# Mutating a minibinder against a DNA polymerase V subunit

The target is the autoproteolytic subunit of the error-prone translesion DNA polymerase V from Chitinophagaceae, or possibly one domain of it. The site considered here consists mostly of strands and loops, with a mixture of aromatic, aliphatic and polar side chains.

Target sequence: MGFPSPAADYIEDRIDLNEVLAPNPLSTFFFRNDGVNMVNAFIPPKALLVVDRSQTPVNGSIVVAVVNGEFVVRYLVINEIKCLLAAANPKVADIVLTGDFTAEIWGVVTGIVTQTKDLKPCTL

Starting 87-residue minibinder: GPFSKKSDEKFDELNEKTVKKIEERLEAKGDDLTVDDLVQIAADLIVENAGDLQSAALRKILKAKQKQVGGASVEVLKAAVLAKAAQ

All structures and outcomes are computed, and none has been tested experimentally. The starting design cannot be placed reliably on the target. Each mutant is made from, and compared with, the best design so far, called the incumbent.

## 1. V47R + E75K

What V47R + E75K produces is weaker predicted binding. Both mutations add positive charge, in binder helices 2 and 4, but neither design has a dependable pose from which to explain the loss.

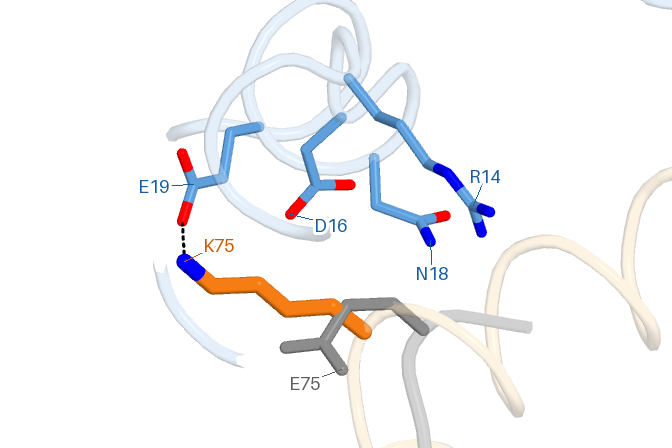
E75K near target Arg14, Asp16, Asn18 and Glu19, with the old side chain gray, the new one orange and target residues blue. The close-ups each come from a single predicted structure, whose polar contacts are dashed; the text follows the consensus of the predictions, so the two can differ.

## 2. F11Y + L82Y

When it comes to F11Y + L82Y, modelled binding gets worse. With tyrosines in helices 1 and 4, the binder's placement is still uncertain, so no contact can be blamed.

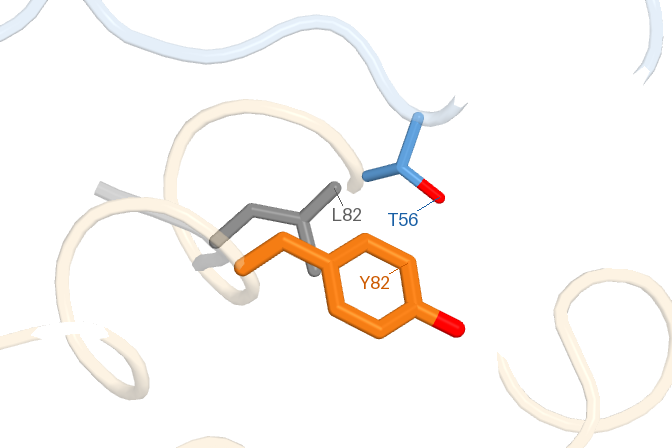
L82Y beside target Thr56.

## 3. S7Y + D8Q

Relative to the incumbent, S7Y + D8Q is predicted to disfavor complex formation. The binder gains a ring and loses a negative charge around the start of helix 1, but offers no reliable contacts to interpret.

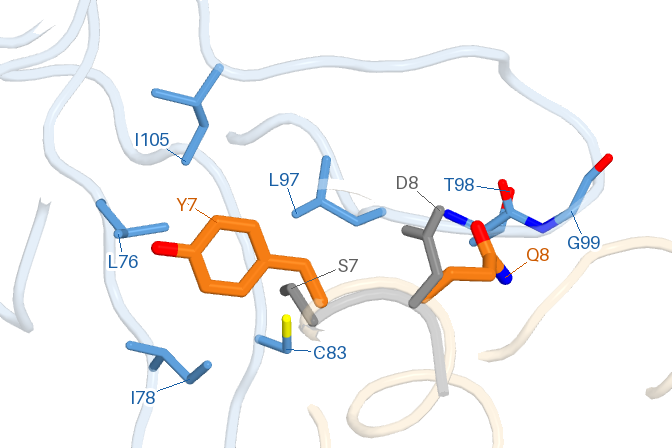
S7Y + D8Q with target Leu76, Ile78, Leu97 and Ile105.

## 4. A50G + K78M

A50G + K78M produces essentially unaltered predicted binding. A more flexible loop and an uncharged side chain in helix 4 leave the pose unresolved, and the starting design remains the incumbent.

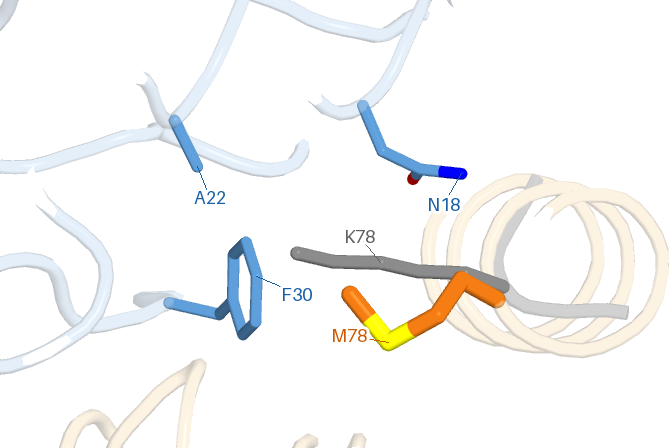
K78M with target Asn18, Ala22 and Phe30.

## 5. K5R + R59N

With K5R + R59N, computed binding gets better, and this mutant becomes the incumbent. A credible pose emerges, in which binder loop residue Arg5 hydrogen-bonds to the backbone of target Arg53 despite their like charges. Binder Asn59, in helix 3, only grazes target Asn18 and Pro25. Arginine's branched hydrogen-bond donor may suit that backbone better than lysine, although either mutation could be responsible.

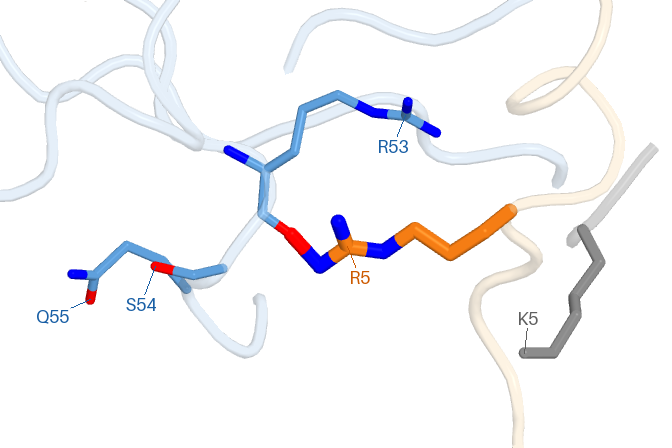
K5R with target Arg53, Ser54 and Gln55.

## 6. R5K + G51A

Against the new incumbent, R5K + G51A is expected to disfavor association. The pose becomes uncertain, where previously binder Arg5 bonded to target Arg53 and binder Gly51 paired backbones with target Phe30. Lysine may substitute poorly, or the loop may need glycine's conformational freedom.

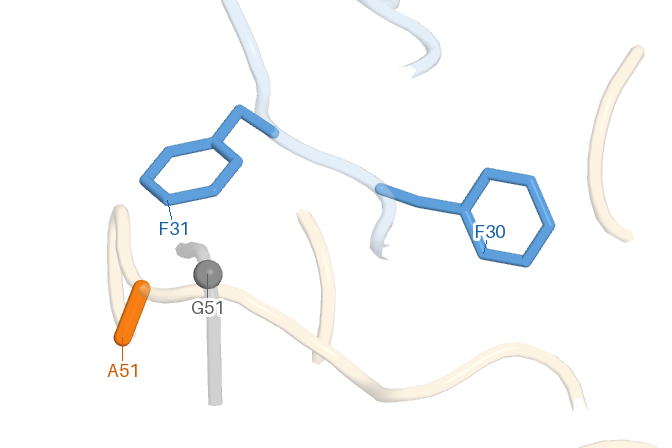
G51A with target Phe30 and Phe31.

## 7. R5N + Q54W

What R5N + Q54W yields is much weaker predicted binding, with no trustworthy placement. In the incumbent, loop residue Gln54 lies against target Leu26 and Phe29 and hydrogen-bonds to the Leu26 backbone. Tryptophan may fit badly there, or the binder's Asn5 may be too short to reach target Arg53.

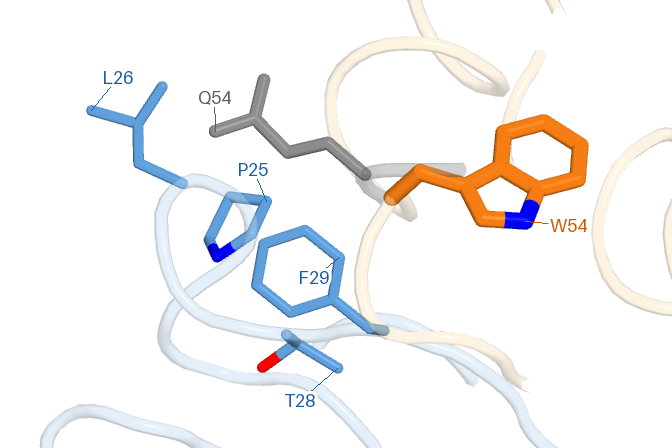
Q54W with target Pro25, Leu26, Thr28 and Phe29.

## 8. F3W + A86Q

As for F3W + A86Q, modelled binding gets worse. Binder Trp3 keeps phenylalanine's contacts with target Pro57 and Ile105 and adds Ile78, while binder Ser4 gains a backbone bond with target Ala103. In helix 4, Ala86 rested on target Val113; glutamine instead meets target Leu48 and hydrogen-bonds to Gln115 and the Lys46 and Val113 backbones. However, binder Ala83 and Gln87 lose contacts with target Gln115, and Ala85 with target Leu48, which may outweigh the gains.

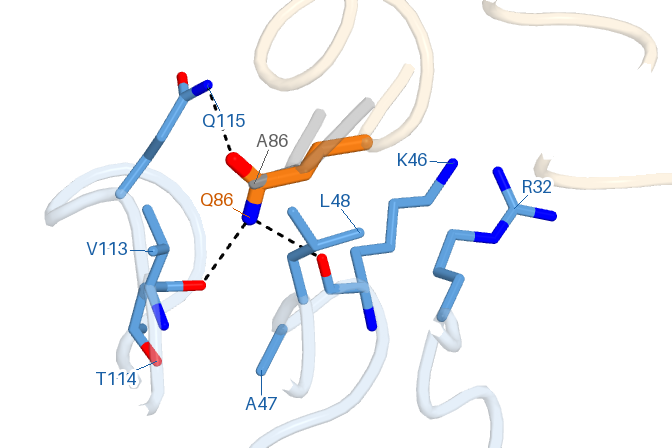
A86Q with target Lys46, Leu48, Val113 and Gln115.

## 9. G1Y + V47D

Relative to the incumbent, G1Y + V47D is predicted to disfavor the complex, whose geometry becomes unclear. Binder Gly1 had no consistent partner, whereas Val47 leaned on target Arg32. Aspartate might seem a natural match for arginine, but nonpolar packing may matter more here.

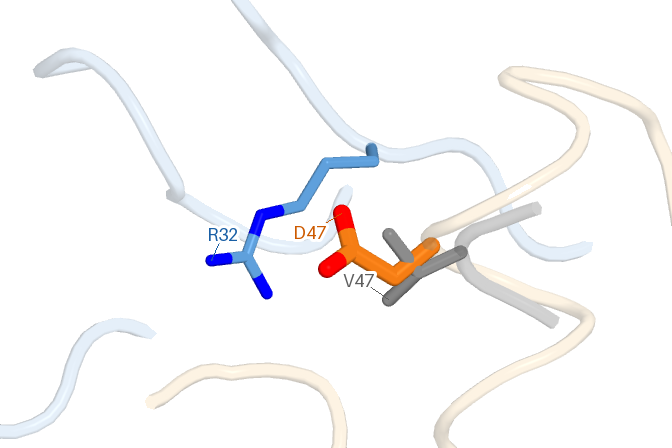
V47D beside target Arg32.

## 10. F11V + L82H

F11V + L82H produces far weaker computed binding and an unresolved pose. Binder Phe11 had lain against target Trp106, and binder Leu82 against target Phe30 and Leu48. Shrinking one and making the other more polar plausibly erodes both hydrophobic patches.

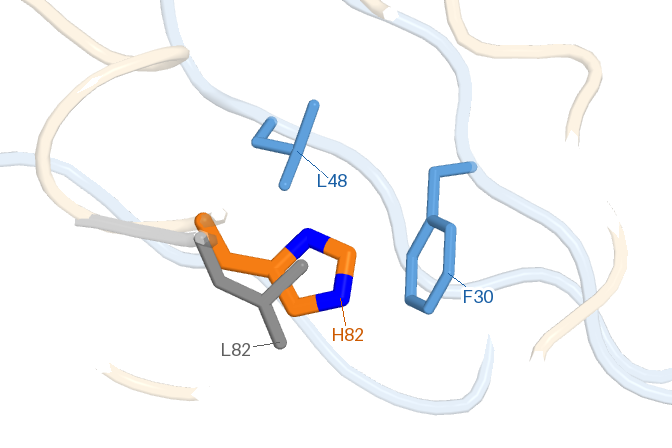
L82H with target Phe30 and Leu48.

## 11. R5D + I46Y

When it comes to R5D + I46Y, predicted binding gets much worse, and no dependable pose remains. The aspartate side chain cannot donate the hydrogen bond that binder Arg5 gave target Arg53. Tyrosine may also crowd target Phe30, which Ile46 touched from binder helix 2.

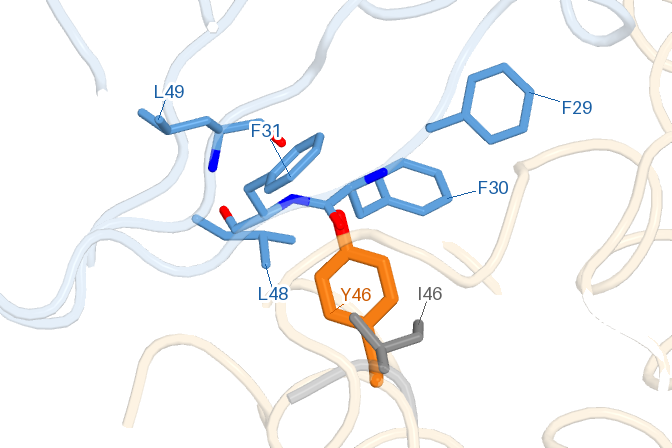
I46Y with target Phe29, Phe30, Phe31 and Leu48.

## 12. F11S + Q87K

Compared with the incumbent, F11S + Q87K is expected to disfavor association strongly. The mutant cannot be positioned with confidence. Serine probably cannot replace a ring against target Trp106. The binder's terminal Gln87 had contacted target Gln115 and bonded through its backbone to Arg32, which might repel a lysine.

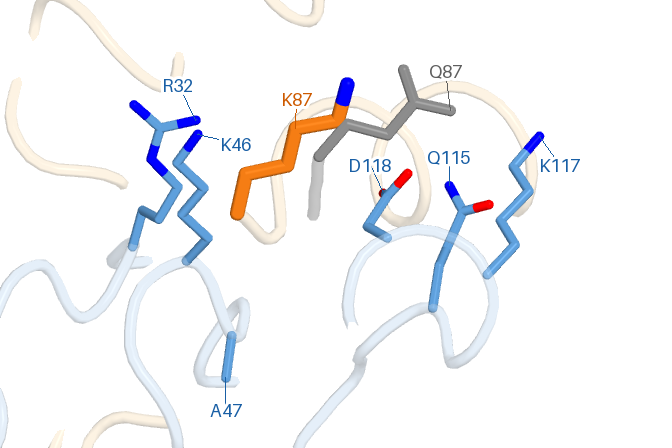
Q87K with target Arg32, Lys46, Gln115 and Lys117.

## 13. F3W + S4T

What F3W + S4T produces is much tighter predicted binding, and both mutations are carried forward. Binder Trp3 retains the contacts with target Pro57 and Ile105. Where Ser4 only brushed target Ala103 and Ile105, Thr4 forms backbone hydrogen bonds with both. Binder Pro2 now meets target Cys83, and the backbone of binder Lys6 bonds to target Arg53 and Ile105.

Threonine favors extended conformations and may help this loop pair with the target strand. Since F3W also appears in the weaker mutant 8, tryptophan does not guarantee a gain.

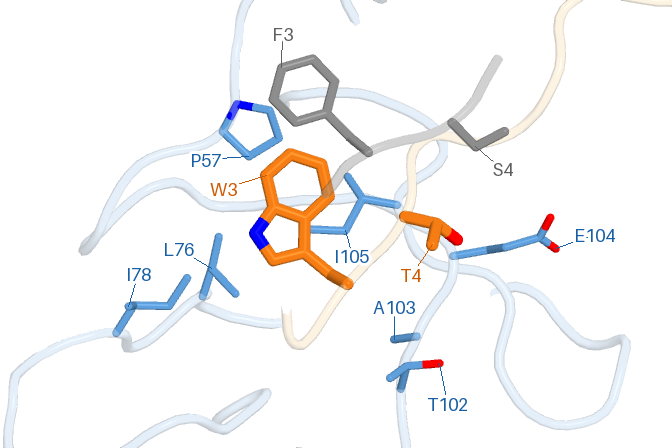
F3W + S4T with target Pro57, Ile78, Ala103 and Ile105.

## 14. W3F + Q54Y

With W3F + Q54Y, modelled binding gets much worse and the placement turns unreliable. The smaller ring may cover target Pro57 and Ile105 less well, while tyrosine replaces the amide that bonded to target Leu26. This mutant alone cannot separate the two effects.

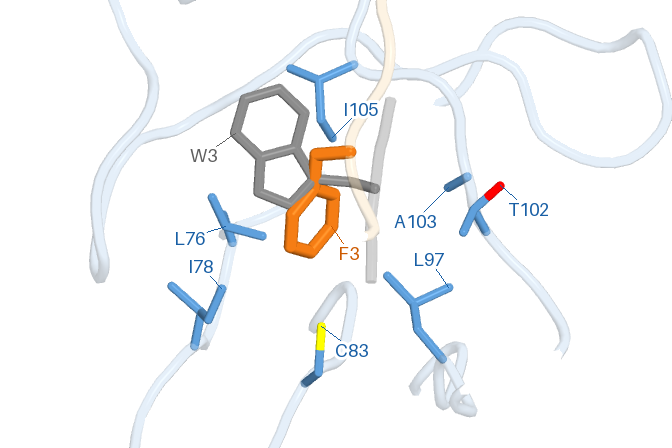
W3F with target Leu76, Ile78 and Ile105.

## 15. D52F + Q54Y

Relative to the incumbent, D52F + Q54Y is predicted to favor complex formation, and this mutant takes its place. Binder Asp52 scarcely reached target Phe29, whereas Phe52 lies against target Phe29, Arg53 and Trp106. Binder Tyr54 gives up target Phe29 and the Leu26 backbone bond, but rests on Leu26, Ser27 and Arg53, hydrogen-bonding to the last.

Binder Leu14 and Lys78 gain contacts with target Trp106 and Phe30, respectively, although binder Lys6 loses its backbone bonds. Burying aromatic surface probably helps, and Tyr54 is evidently tolerated alongside Trp3 and Phe52.

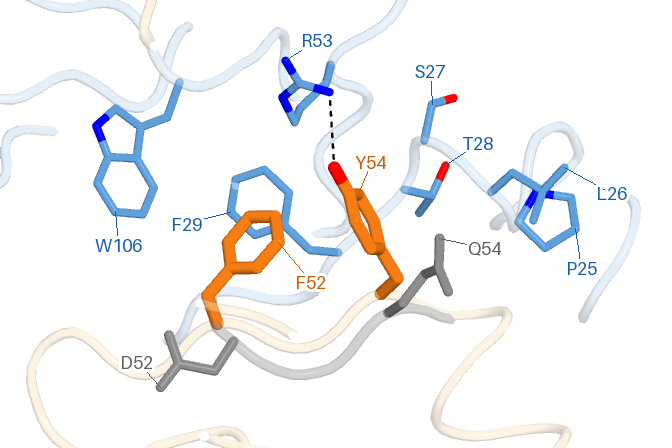
D52F + Q54Y with target Leu26, Phe29, Arg53 and Trp106.

## 16. A83Y + Q87L

A83Y + Q87L yields far weaker computed binding. Both new side chains touch target Gln115, and tyrosine hydrogen-bonds to it, as the alanine backbone did. However, the binder's terminal bond to target Arg32 disappears, and binder Phe52 leaves target Arg53. These losses may outweigh the recovered backbone bonds of binder Lys6.

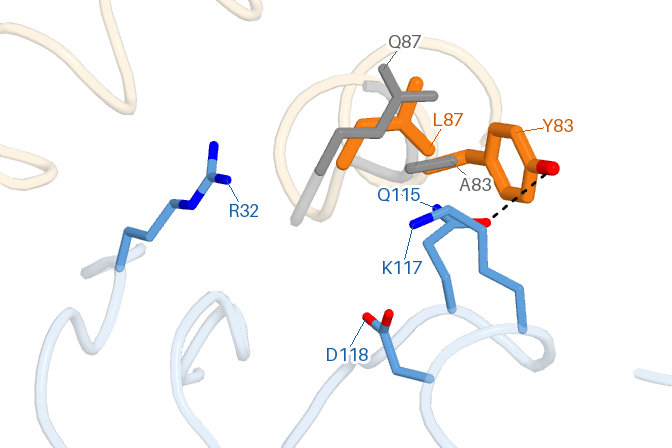
A83Y + Q87L with target Arg32, Gln115, Lys117 and Asp118.

## 17. F11Y + E75Y

As for F11Y + E75Y, predicted binding gets much worse. Binder Tyr11 keeps phenylalanine's contacts with target Arg53 and Trp106 and adds Phe29, while Tyr75 replaces a like-charge approach to target Asp16 with packing. Binder Phe52 again leaves target Arg53, but the contacts otherwise do little to explain the drop.

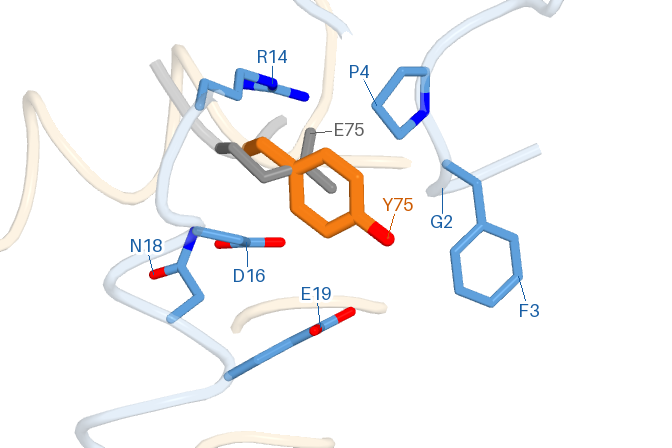
E75Y with target Arg14, Asp16, Asn18 and Glu19.

## 18. F11Q + S55L

Against the incumbent, F11Q + S55L is expected to disfavor the complex strongly, leaving its arrangement uncertain. Ser55, in binder helix 3, sat against target Pro25, Thr28 and Phe30 and paired backbones with Thr28. Leucine may be too bulky for that approach, and glutamine removes the binder's ring beside target Trp106.

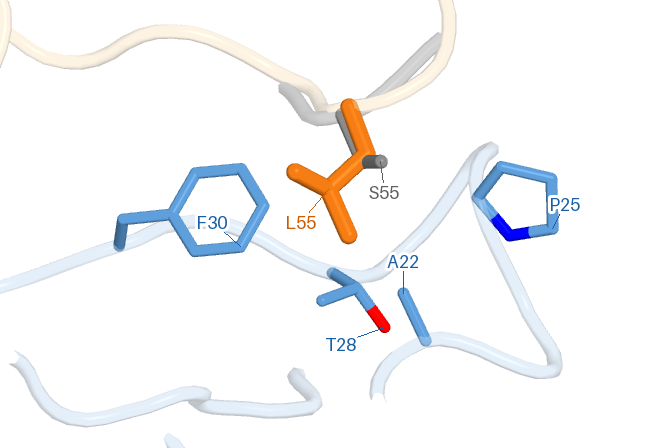
S55L with target Ala22, Pro25, Thr28 and Phe30.

## 19. F11V + I46F

What F11V + I46F produces is much weaker predicted binding. Binder Val11 still reaches target Arg53 and Trp106 and adds Phe29, while Phe46 presses on target Phe30, which isoleucine only grazed in the incumbent. The cost may lie elsewhere, as binder Phe52, Ala83 and Ala85 lose contacts with target Arg53, Gln115 and Leu48, respectively.

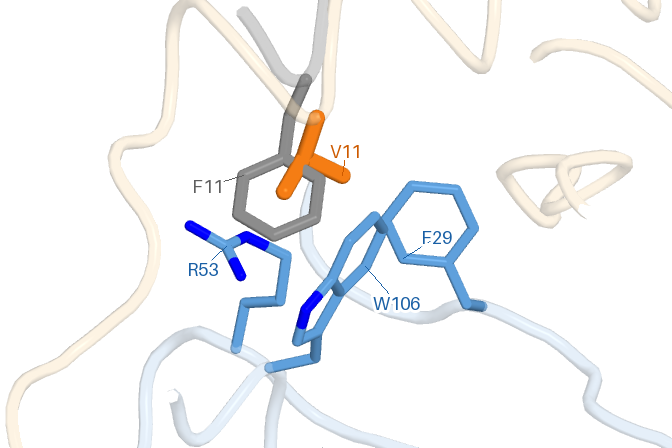
F11V with target Phe29, Arg53 and Trp106.

## What the target asks of a binder

The best design overall is mutant 15, which carries F3W + S4T + K5R + D52F + Q54Y + R59N. Its interface is confidently modelled, and its predicted binding is far better than that of the start.

Final sequence: GPWTRKSDEKFDELNEKTVKKIEERLEAKGDDLTVDDLVQIAADLIVENAGFLYSAALNKILKAKQKQVGGASVEVLKAAVLAKAAQ

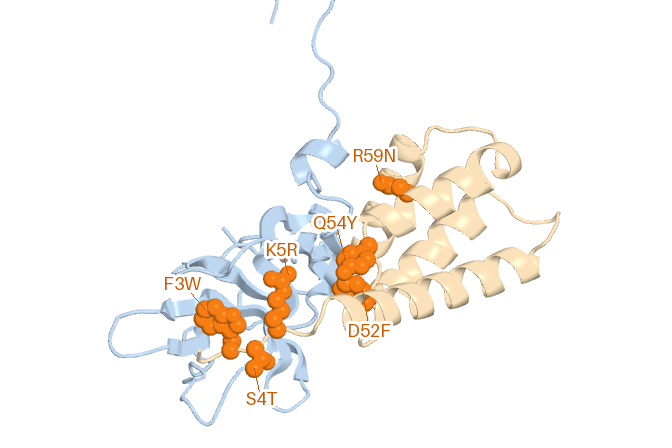
The final complex, with the target pale blue, the binder pale orange and side chains that differ from the start as orange spheres.

The predictions favor an N-terminal loop that pairs backbones with target Ala103 and Ile105. In the binder, this means threonine at position 4, flanked by Trp3 against target Pro57, Leu76, Ile78 and Ile105, and by Arg5 donating a hydrogen bond to the target Arg53 backbone. They also favor aromatic binder residues, Phe11, Phe52 and Tyr54, over the surface formed by target Leu26, Phe29, Arg53 and Trp106. The best model retains a small Ser55 beside target Thr28, a nonpolar Val47 against target Arg32, and an aliphatic Leu82 on target Phe30 and Leu48.

The predictions discourage replacing binder Phe11 or Arg5, placing aromatics at position 46, and enlarging Ser55, Ala83 or Ala86. Because mutations always came in pairs, these individual preferences remain inferences. Added contacts are not enough in themselves, since several mutants that gain them lose established ones and are predicted to bind more weakly.